Nanobody design against importin subunit beta-3-like from Pentapetalae

Target sequence: MVLGSFQDPHPRVRWEAINAIGQLSTDLGPDLQLQYHQRVLPALANAMDDFQNPRVQAHAASAVLNFSENCTPDILTPYMDGVVRKLLILLQNGKQLVQEGALTALASIADSSQVPPQLNLCDHIILL

Starting nanobody, numbered sequentially rather than by an antibody scheme: EVQLVESGGGLVQAGGSLRLSCVASGITLSRNVMAWYRQPPGNERDWVATIAGVQPDYADSVKGRFTVSRDNAKNTLYLQMNSLEPEDTATYYCWDFDRTIWGQGTLVTVSS

In silico complex, binder last:
Amino acid sequence: MVLGSFQDPHPRVRWEAINAIGQLSTDLGPDLQLQYHQRVLPALANAMDDFQNPRVQAHAASAVLNFSENCTPDILTPYMDGVVRKLLILLQNGKQLVQEGALTALASIADSSQVPPQLNLCDHIILL
Amino acid sequence: EVQLVESGGGLVQAGGSLRLSCVASGITLSRNVMAWYRQPPGNERDWVATIAGVQPDYADSVKGRFTVSRDNAKNTLYLQMNSLEPEDTATYYCWDFDRTIWGQGTLVTVSS
């Protein structure tokens, strides 16, 4: 598992490992999500908070999108409020590439049956 | 203000037990995913356990020996550590998913 590289001192190693998790989430889902959600989602949340490294943040937002697409609702529900909150923070406070990644992830989550329709989420997406 | 404070660490002999506590303020534990990590001397911080709602998960090295739990009335996360081994020696950190904050850590030393 590439999760150890999420903590590498070099940001390039970190975002490349995050990209690998994103790709594996697509290629090996839903089994990857069933087995590793408690390890992967916290690691991606930590990466989204790295405001010193916008590329790490942007790749983490994209990877959380890919990972979430194959989660069942019972797996994703405990994380949902936290994930949406972090993505909204990135949308409001991140560099442009981070904002684009966060918007894409939020739009995908809003299209799923896992997030109740809310006017404020649609308003945030539209205004960007 | 969100704050996490760990306690309960100390010196214990191999085979012994300790219970760590993490008191949270400014957040409601019933909605958050929280985790325990540990940093052995001279090494990187490693994942130990996560609790998501009421569902725990554990690193293979601690499965069956450690139990994570939460007391919503006290807004406290616990880590019960049994059958401790010298390899469990580390500073243990509580971590909150929503705020991505760490506590200051509590040192556990397991002597042989």
């Amino acid at each position: 598992m590439v999760l150890g590289s999420f903590q590498d001192p070099h940001p390039r190693v970190r975002w490349e490992a995050i990209n690998a998790i994103g790709q594996l989430s697509t290629d090996l889902g839903p089994d990857l999500q069933l087995q590793y959600h408690q390890r992967v989602l916290p690691a991606l949340a930590n990466a989204m908070d790295d405001f010193q490294n916008p590329r790490v943040q942007a790749h983490a937002a994209s990877a959380v999108l890919n990972f979430s697409e194959n989660c069942t609702p019972d797996i994703l529900t405990p994380y949902m409020d936290g994930v949406v909150r972090k993505l909204l923070i990135l949308l409001q406070n991140g560099k442009q590439l981070v904002q684009e990644g966060a918007l894409t992830a939020l739009a995908s989550i809003a299209d799923s049956s896992q997030v109740p329709p809310q006017l404020n989420l649609c308003d945030h997406i539209i205004l960007l | 203000e969100v704050q996490l404070v760990e306690s309960g660490g100390g010196l214990v002999q191999a085979g012994g037990s300790l219970r760590l506590s993490c008191v949270a303020s400014g957040i409601t534990l019933s909605r958050n995913v929280m985790a325990w990590y540990r940093q052995p001397p001279g090494n990187e911080r490693d994942w130990v356990a996560t609790i998501a709602g009421v569902q725990p998960d554990y690193a293979d090295s601690v499965k069956g020996r450690f139990t994570v739990s939460r007391d919503n009335a006290k807004n406290t996360l616990y880590l019960q550590m049994n059958s401790l081994e010298p390899e469990d020696t580390a500073t243990y950190y509580c971590w909150d998913f929503d705020r991505t904050i760490w506590g200051q850590g509590t040192l556990v030393t397991v002597s042989s």

Every structure and binding effect described here is a computational prediction, not a measurement.

Trial 1. The first mutation is Tyr58 to Trp, in the binder's CDR2. The starting design has no reliable pose on the target, so the tyrosine has no known partners. The variant scores about level with it. It also lacks a reliable pose, so the larger ring is evidently not enough to seat the binder. The starting sequence remains the working design.

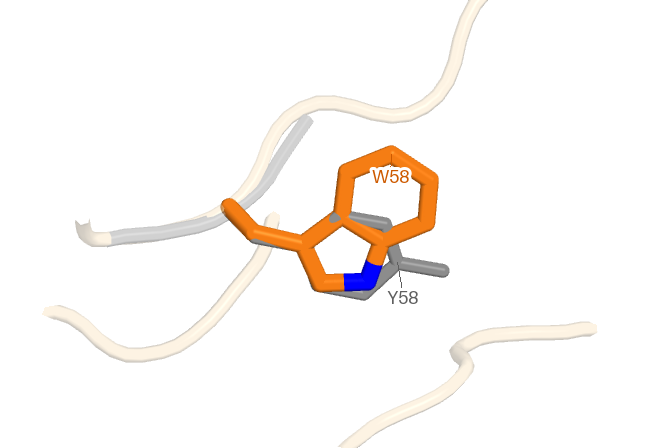
Tyr58 to Trp, with the old binder overlaid on the new pose, the old side chain gray and the new one orange; target residues, blue in these close-ups, are too distant to be drawn. In every panel, a dashed line is a polar contact in that particular model; the text follows the consensus of the predictions, so the two can differ.

Trial 2. Two CDR2 mutations come together, Ala52 to Val and Gly53 to Arg, at positions with no assignable contacts yet. The pair is predicted to bind far more tightly and becomes the working design. A defined pose appears, with Val52 against target Gln38, Pro78 and Tyr79, and Arg53 against Pro78. Added nonpolar surface plausibly suits the proline and tyrosine rings, though neither mutation can be credited alone.

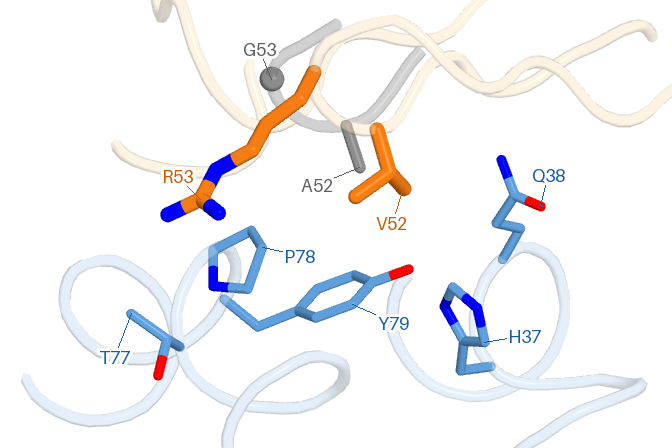
Ala52 to Val and Gly53 to Arg, with target His37, Gln38, Thr77, Pro78 and Tyr79.

Trial 3. Pro56 to Leu in CDR2 is combined with Thr100 to Ile in CDR3. The proline only grazes target Gln38, while the threonine packs against and hydrogen-bonds to target Lys86. Predicted binding is essentially unchanged, and neither mutation is kept. Leu56 stays peripheral, and Ile100, lacking a hydroxyl, leaves Lys86 to rest on target Asp49. Binder Trp95 gains a hydrogen bond to target Asn46, and the backbone of binder Phe97 gains one to Lys86, but binder Arg99 nears the likewise positive target Arg85. These gains and losses may cancel.

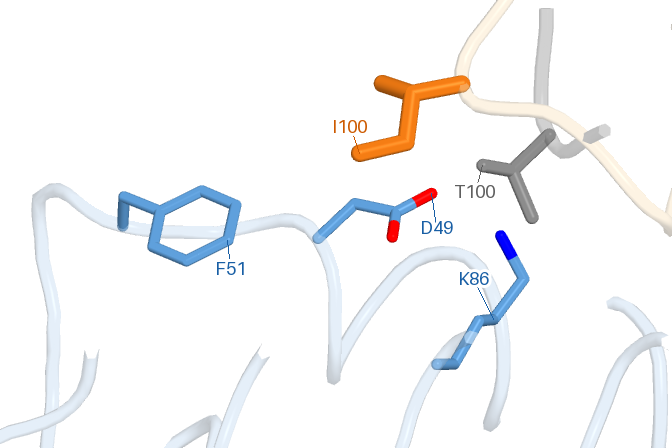
Thr100 to Ile, with target Asp49, Phe51 and Lys86.

Trial 4. The mutation is Asp57 to Asn, at a CDR2 residue that lies against target Gln38. The variant scores far below the working design and is dropped. No dependable pose remains. Asparagine keeps the size but removes the charge, which suggests that an acid is useful near target Arg39.

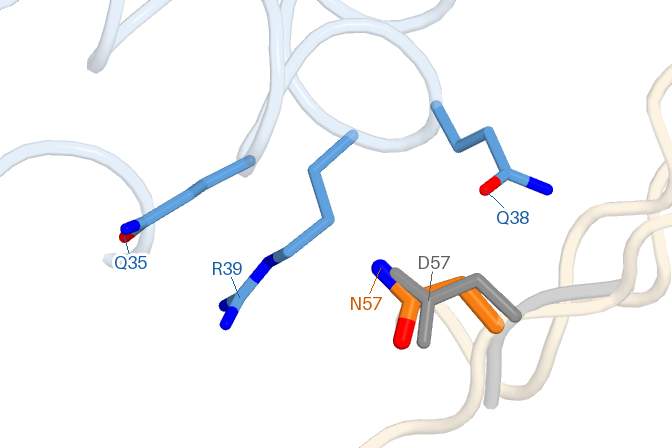
Asp57 to Asn, with target Gln35, Gln38 and Arg39.

Trial 5. Pro56 to Leu returns, now with Asp57 to Ile. The proline brushes target Gln38 and the aspartate packs against it. Much weaker binding is predicted, and both mutations are discarded. The binder has no settled position. Since Leu56 was tolerated in another pairing, a nonpolar residue in place of the acid is the likelier cause, although this trial does not separate the two.

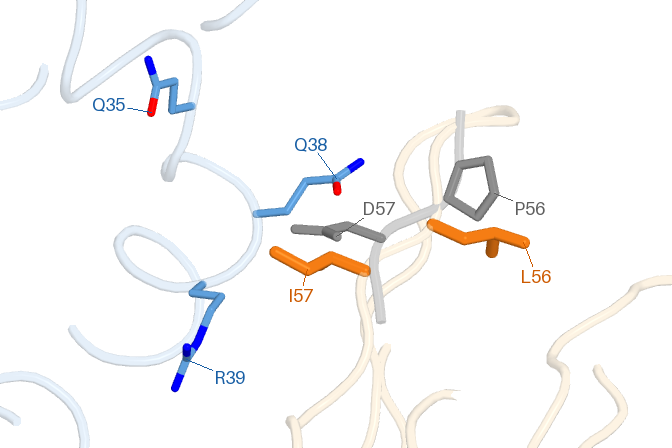
Asp57 to Ile and Pro56 to Leu, with target Gln35, Gln38 and Arg39.

Trial 6. Asp57 to Glu lengthens the side chain beside target Gln38 while keeping its charge. This variant falls far below the working design, so aspartate stays. With the pose again uncertain, charge alone appears insufficient. The carboxylate probably has to sit at aspartate's shorter reach.

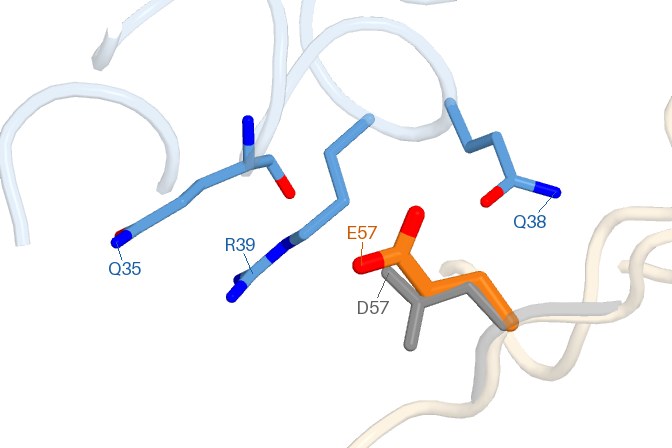
Asp57 to Glu, overlaid on the earlier pose, with target Gln35, Gln38 and Arg39.

Trial 7. Thr50 to Ser removes a methyl group in CDR2. The threonine packs against target Gln38 and hydrogen-bonds to it, using the backbones of both residues. The variant is predicted to bind far more weakly and is set aside. It cannot be placed reliably even though the hydroxyl survives, so the methyl may supply packing or hold that hydroxyl in position.

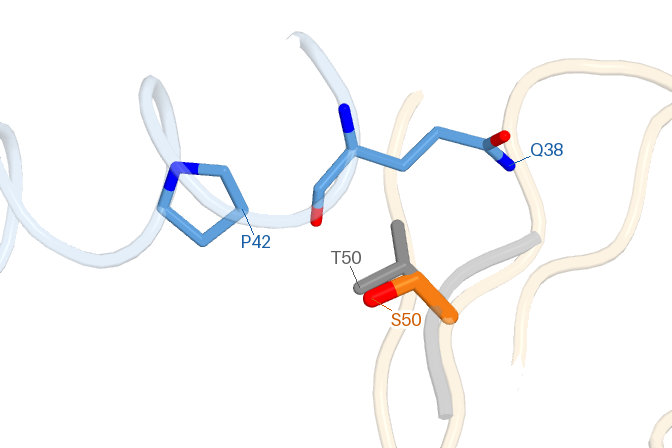
Thr50 to Ser, overlaid on the earlier pose, with target Gln38 and Pro42.

Trial 8. Val52 to Thr swaps a methyl for a hydroxyl where the binder meets target Gln38, Pro78 and Tyr79. It scores far below the working design, which keeps its valine. No firm pose is found. The two residues have nearly the same shape, so the likely cost is burying a polar group against the target's rings.

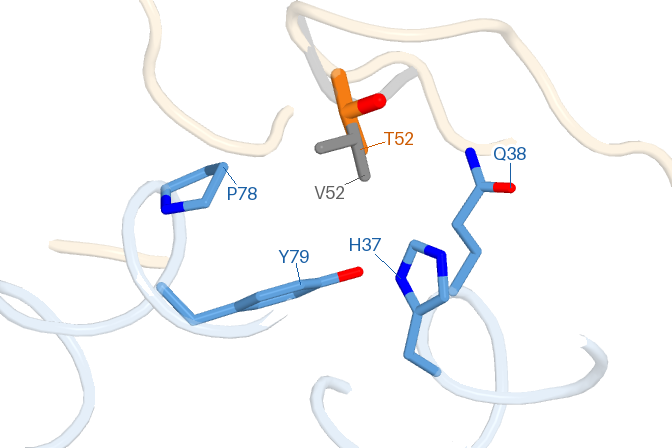
Val52 to Thr, overlaid on the earlier pose, with target His37, Gln38, Pro78 and Tyr79.

Trial 9. Thr100 to Ser trims the CDR3 residue that packs against and hydrogen-bonds to target Lys86. Tighter binding is predicted, and the variant becomes the working design. Ser100 keeps the hydrogen bond and gives up the packing. A smaller side chain may let the hydroxyl settle more comfortably between target Lys86 and Asp49, though the contacts alone do not establish this.

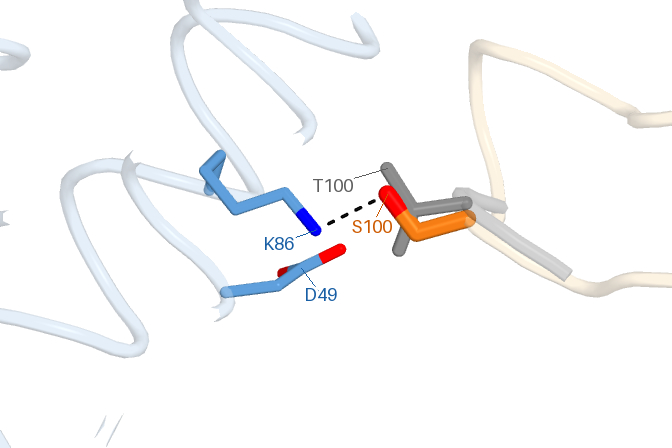
Thr100 to Ser, with target Asp49 and Lys86.

Trial 10. Val52 to Ser in CDR2 accompanies Arg99 to Phe in CDR3. The valine sits against target Gln38, Pro78 and Tyr79, and the arginine makes only glancing contact with target Arg85. Together they are predicted to bind much more weakly, and neither is retained. The pose becomes unreliable. A polar residue at position 52 could account for this, as with threonine, leaving the effect of Phe99 unknown.

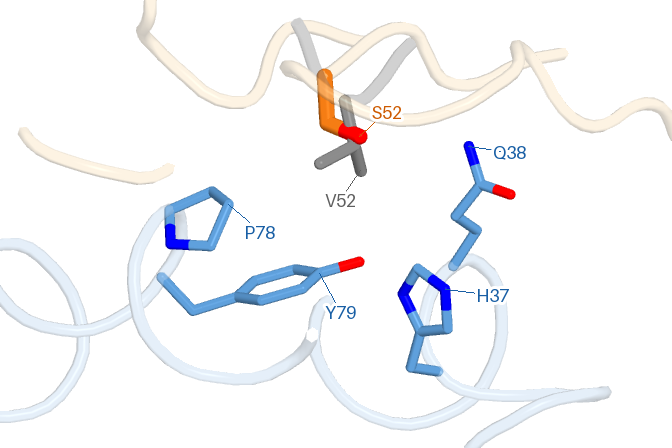
Val52 to Ser, overlaid on the earlier pose, with target His37, Gln38, Pro78 and Tyr79.

Trial 11. Pro56 to Thr replaces the CDR2 proline that skims target Gln38. The variant scores above the working design and takes its place. Thr56 is just as peripheral, while binder Asn32 loses its packing on target Pro78 and binder Arg99 draws close to target Arg85. These contacts do not explain the gain. Threonine may suit the local backbone, but simply removing proline brought no net benefit in the leucine combinations.

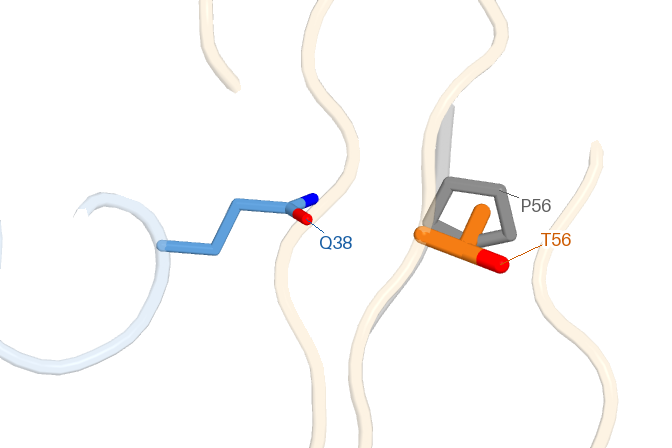
Pro56 to Thr, with target Gln38.

Trial 12. Asn32 to His in CDR1 is paired with Gln55 to Leu in CDR2. The asparagine has no consistent target contact, whereas the glutamine packs against target Gln38 and hydrogen-bonds to it through both side chain and backbone. The pair scores about the same as the working design and is not adopted. His32 finds no steady partner either, and Leu55 keeps the packing and the backbone bond. Binder Asp98 loses its hydrogen bond and packing with target Gly82. The side-chain bond at position 55 seems dispensable, at least in this combination.

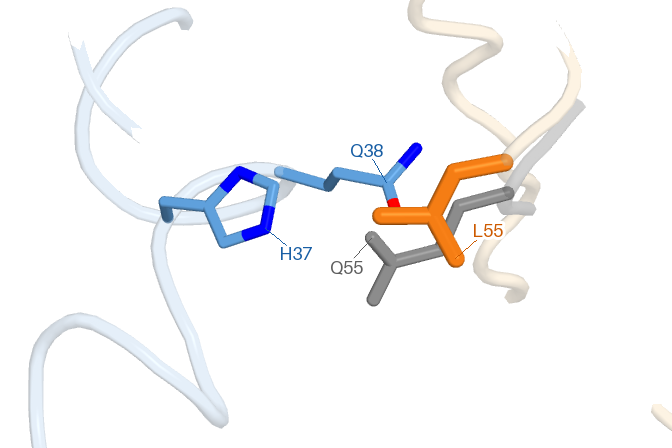
Gln55 to Leu, with target His37 and Gln38.

Trial 13. Asp57 to Tyr replaces a residue that, in the current working design, packs against target Gln38 and Arg39 and forms a salt bridge with Arg39. The variant is predicted to bind more weakly and is not kept. Tyr57 packs against target His37 and Gln38 and hydrogen-bonds to His37, but the salt bridge is gone. Binder Trp47 gains packing on Gln38, and binder Asp98 gains a backbone hydrogen bond to target Arg85. Meanwhile, binder Tyr37 loses its hydrogen bond to target Asn46, and binder Thr50 and Val52 lose a backbone bond and packing, respectively, with Gln38. The new contacts seem to repay only part of the loss.

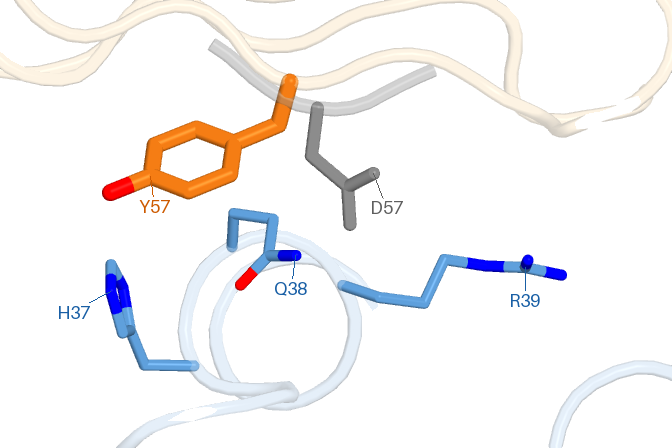
Asp57 to Tyr, with target His37, Gln38 and Arg39.

Trial 14. Val33 to Glu changes a CDR1 residue resting on target Pro78 and Tyr79. The result lies far below the working design, and valine stays. No trustworthy pose emerges. A carboxylate here would probably have to shed its water against two uncharged rings, with little in return.

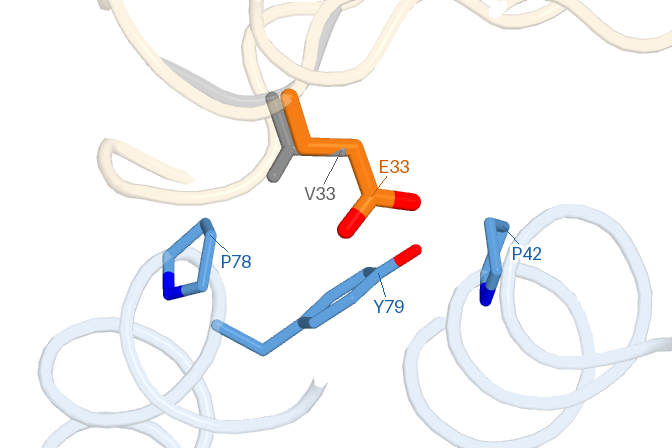
Val33 to Glu, overlaid on the earlier pose, with target Pro42, Pro78 and Tyr79.

Trial 15. Asp57 to Ile is now made alone, replacing the acid that packs against target Gln38 and pairs with target Arg39. Predicted binding is far weaker, and the mutation is rejected. Ile57 touches only Gln38. Target Arg39 also loses its salt bridge with binder Asp60 and its hydrogen bond to the backbone of binder Tyr58. Binder Lys63 moves away from that like charge and binder Asp98 gains a backbone bond to target Arg85, but these do not compensate. Asp57 appears to help organize the whole network around Arg39.

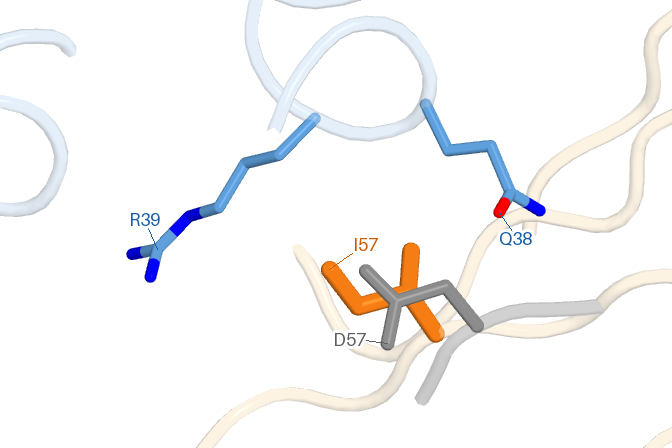
Asp57 to Ile, with target Gln38 and Arg39.

Trial 16. Trp95 to Thr shrinks a CDR3 residue that covers target Pro42, Ala45 and Asn46. The variant scores far below the working design and goes no further. Its placement on the target is uncertain. Threonine is probably too small to span the stretch of helix that the indole ring covers.

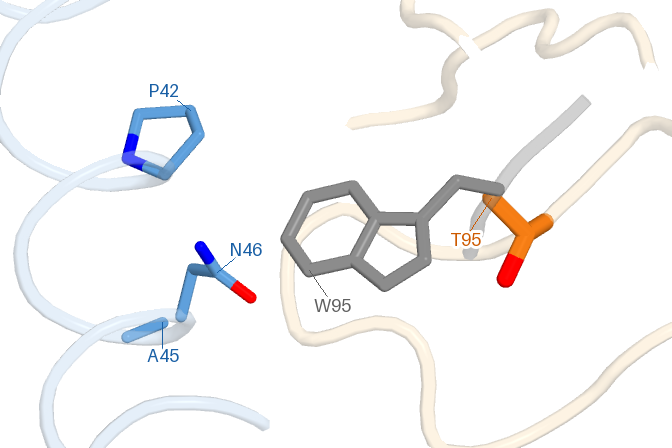
Trp95 to Thr, with target Pro42, Ala45 and Asn46.

Trial 17. Val33 to Leu in CDR1 comes with Asp98 to Pro in CDR3. The valine packs against target Pro78 and Tyr79. The aspartate lies against target Gly82 and hydrogen-bonds to its backbone, close to the similarly charged target Asp81. The pair is predicted to bind far more weakly, and the working design stands. No convincing pose remains. Leucine may crowd a site that fits valine, or proline may distort CDR3 while removing a hydrogen bond; the two effects cannot be separated.

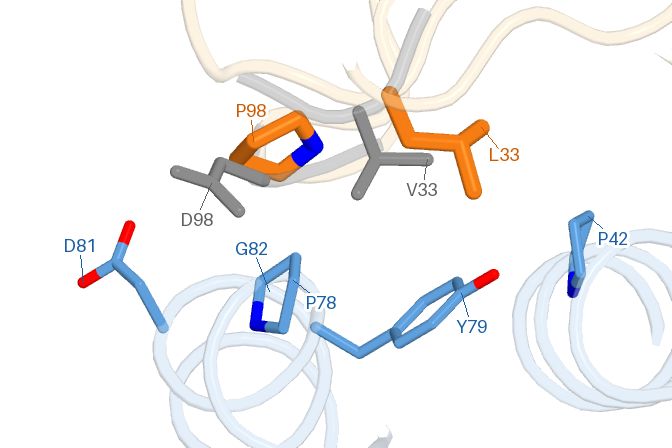
Asp98 to Pro and Val33 to Leu, with target Pro42, Pro78, Tyr79, Asp81 and Gly82.

The best design overall comes from trial 11 and carries Ala52 to Val, Gly53 to Arg, Pro56 to Thr and Thr100 to Ser. It has a confidently modelled interface and is predicted to bind far more tightly than the start.

Final sequence: EVQLVESGGGLVQAGGSLRLSCVASGITLSRNVMAWYRQPPGNERDWVATIVRVQTDYADSVKGRFTVSRDNAKNTLYLQMNSLEPEDTATYYCWDFDRSIWGQGTLVTVSS

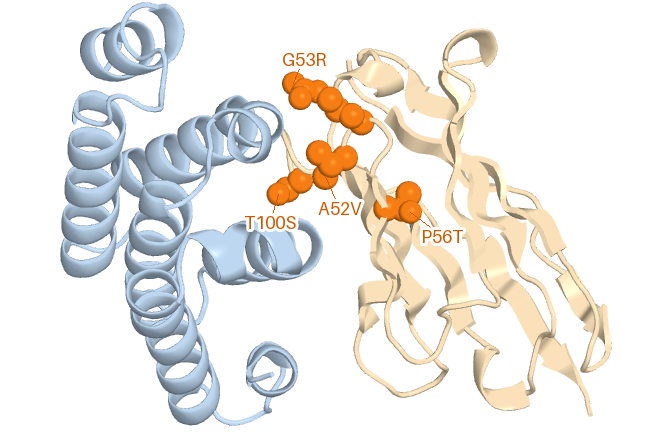
The whole final complex, with the target pale blue, the binder pale orange and the side chains that differ from the start as orange spheres.

The predictions favor a binder that covers this helical face with close-fitting nonpolar groups and precisely placed polar ones. Target Pro78 and Tyr79 suit compact hydrophobic side chains, here binder Val33 and Val52, with Arg53 alongside. Target Pro42, Ala45 and Asn46 suit the broad ring of binder Trp95. Binder Phe97 spans target Leu41, Pro42, Ala45, Tyr79, Gly82 and Val83 and looks central, though no trial varies it.

At target Gln38, the predictions favor the branched, hydrogen-bonding binder Thr50. At target Arg39 they favor a short acid, binder Asp57, supported by Asp60 and the Tyr58 backbone. Binder Ser100 offers a small hydroxyl to target Asp49 and Lys86, and threonine is preferred at binder position 56 for reasons that remain unclear.

On the binder, the predictions argue against polar residues at position 52, an acid at 33, and smaller side chains at 50 or 95. They also disfavor every replacement tried for Asp57, even the conservative asparagine and glutamate. Like charges remain close at binder Lys63, Asp98 and Arg99, facing target Arg39, Asp81 and Arg85 respectively, but no trial shows that removing them helps.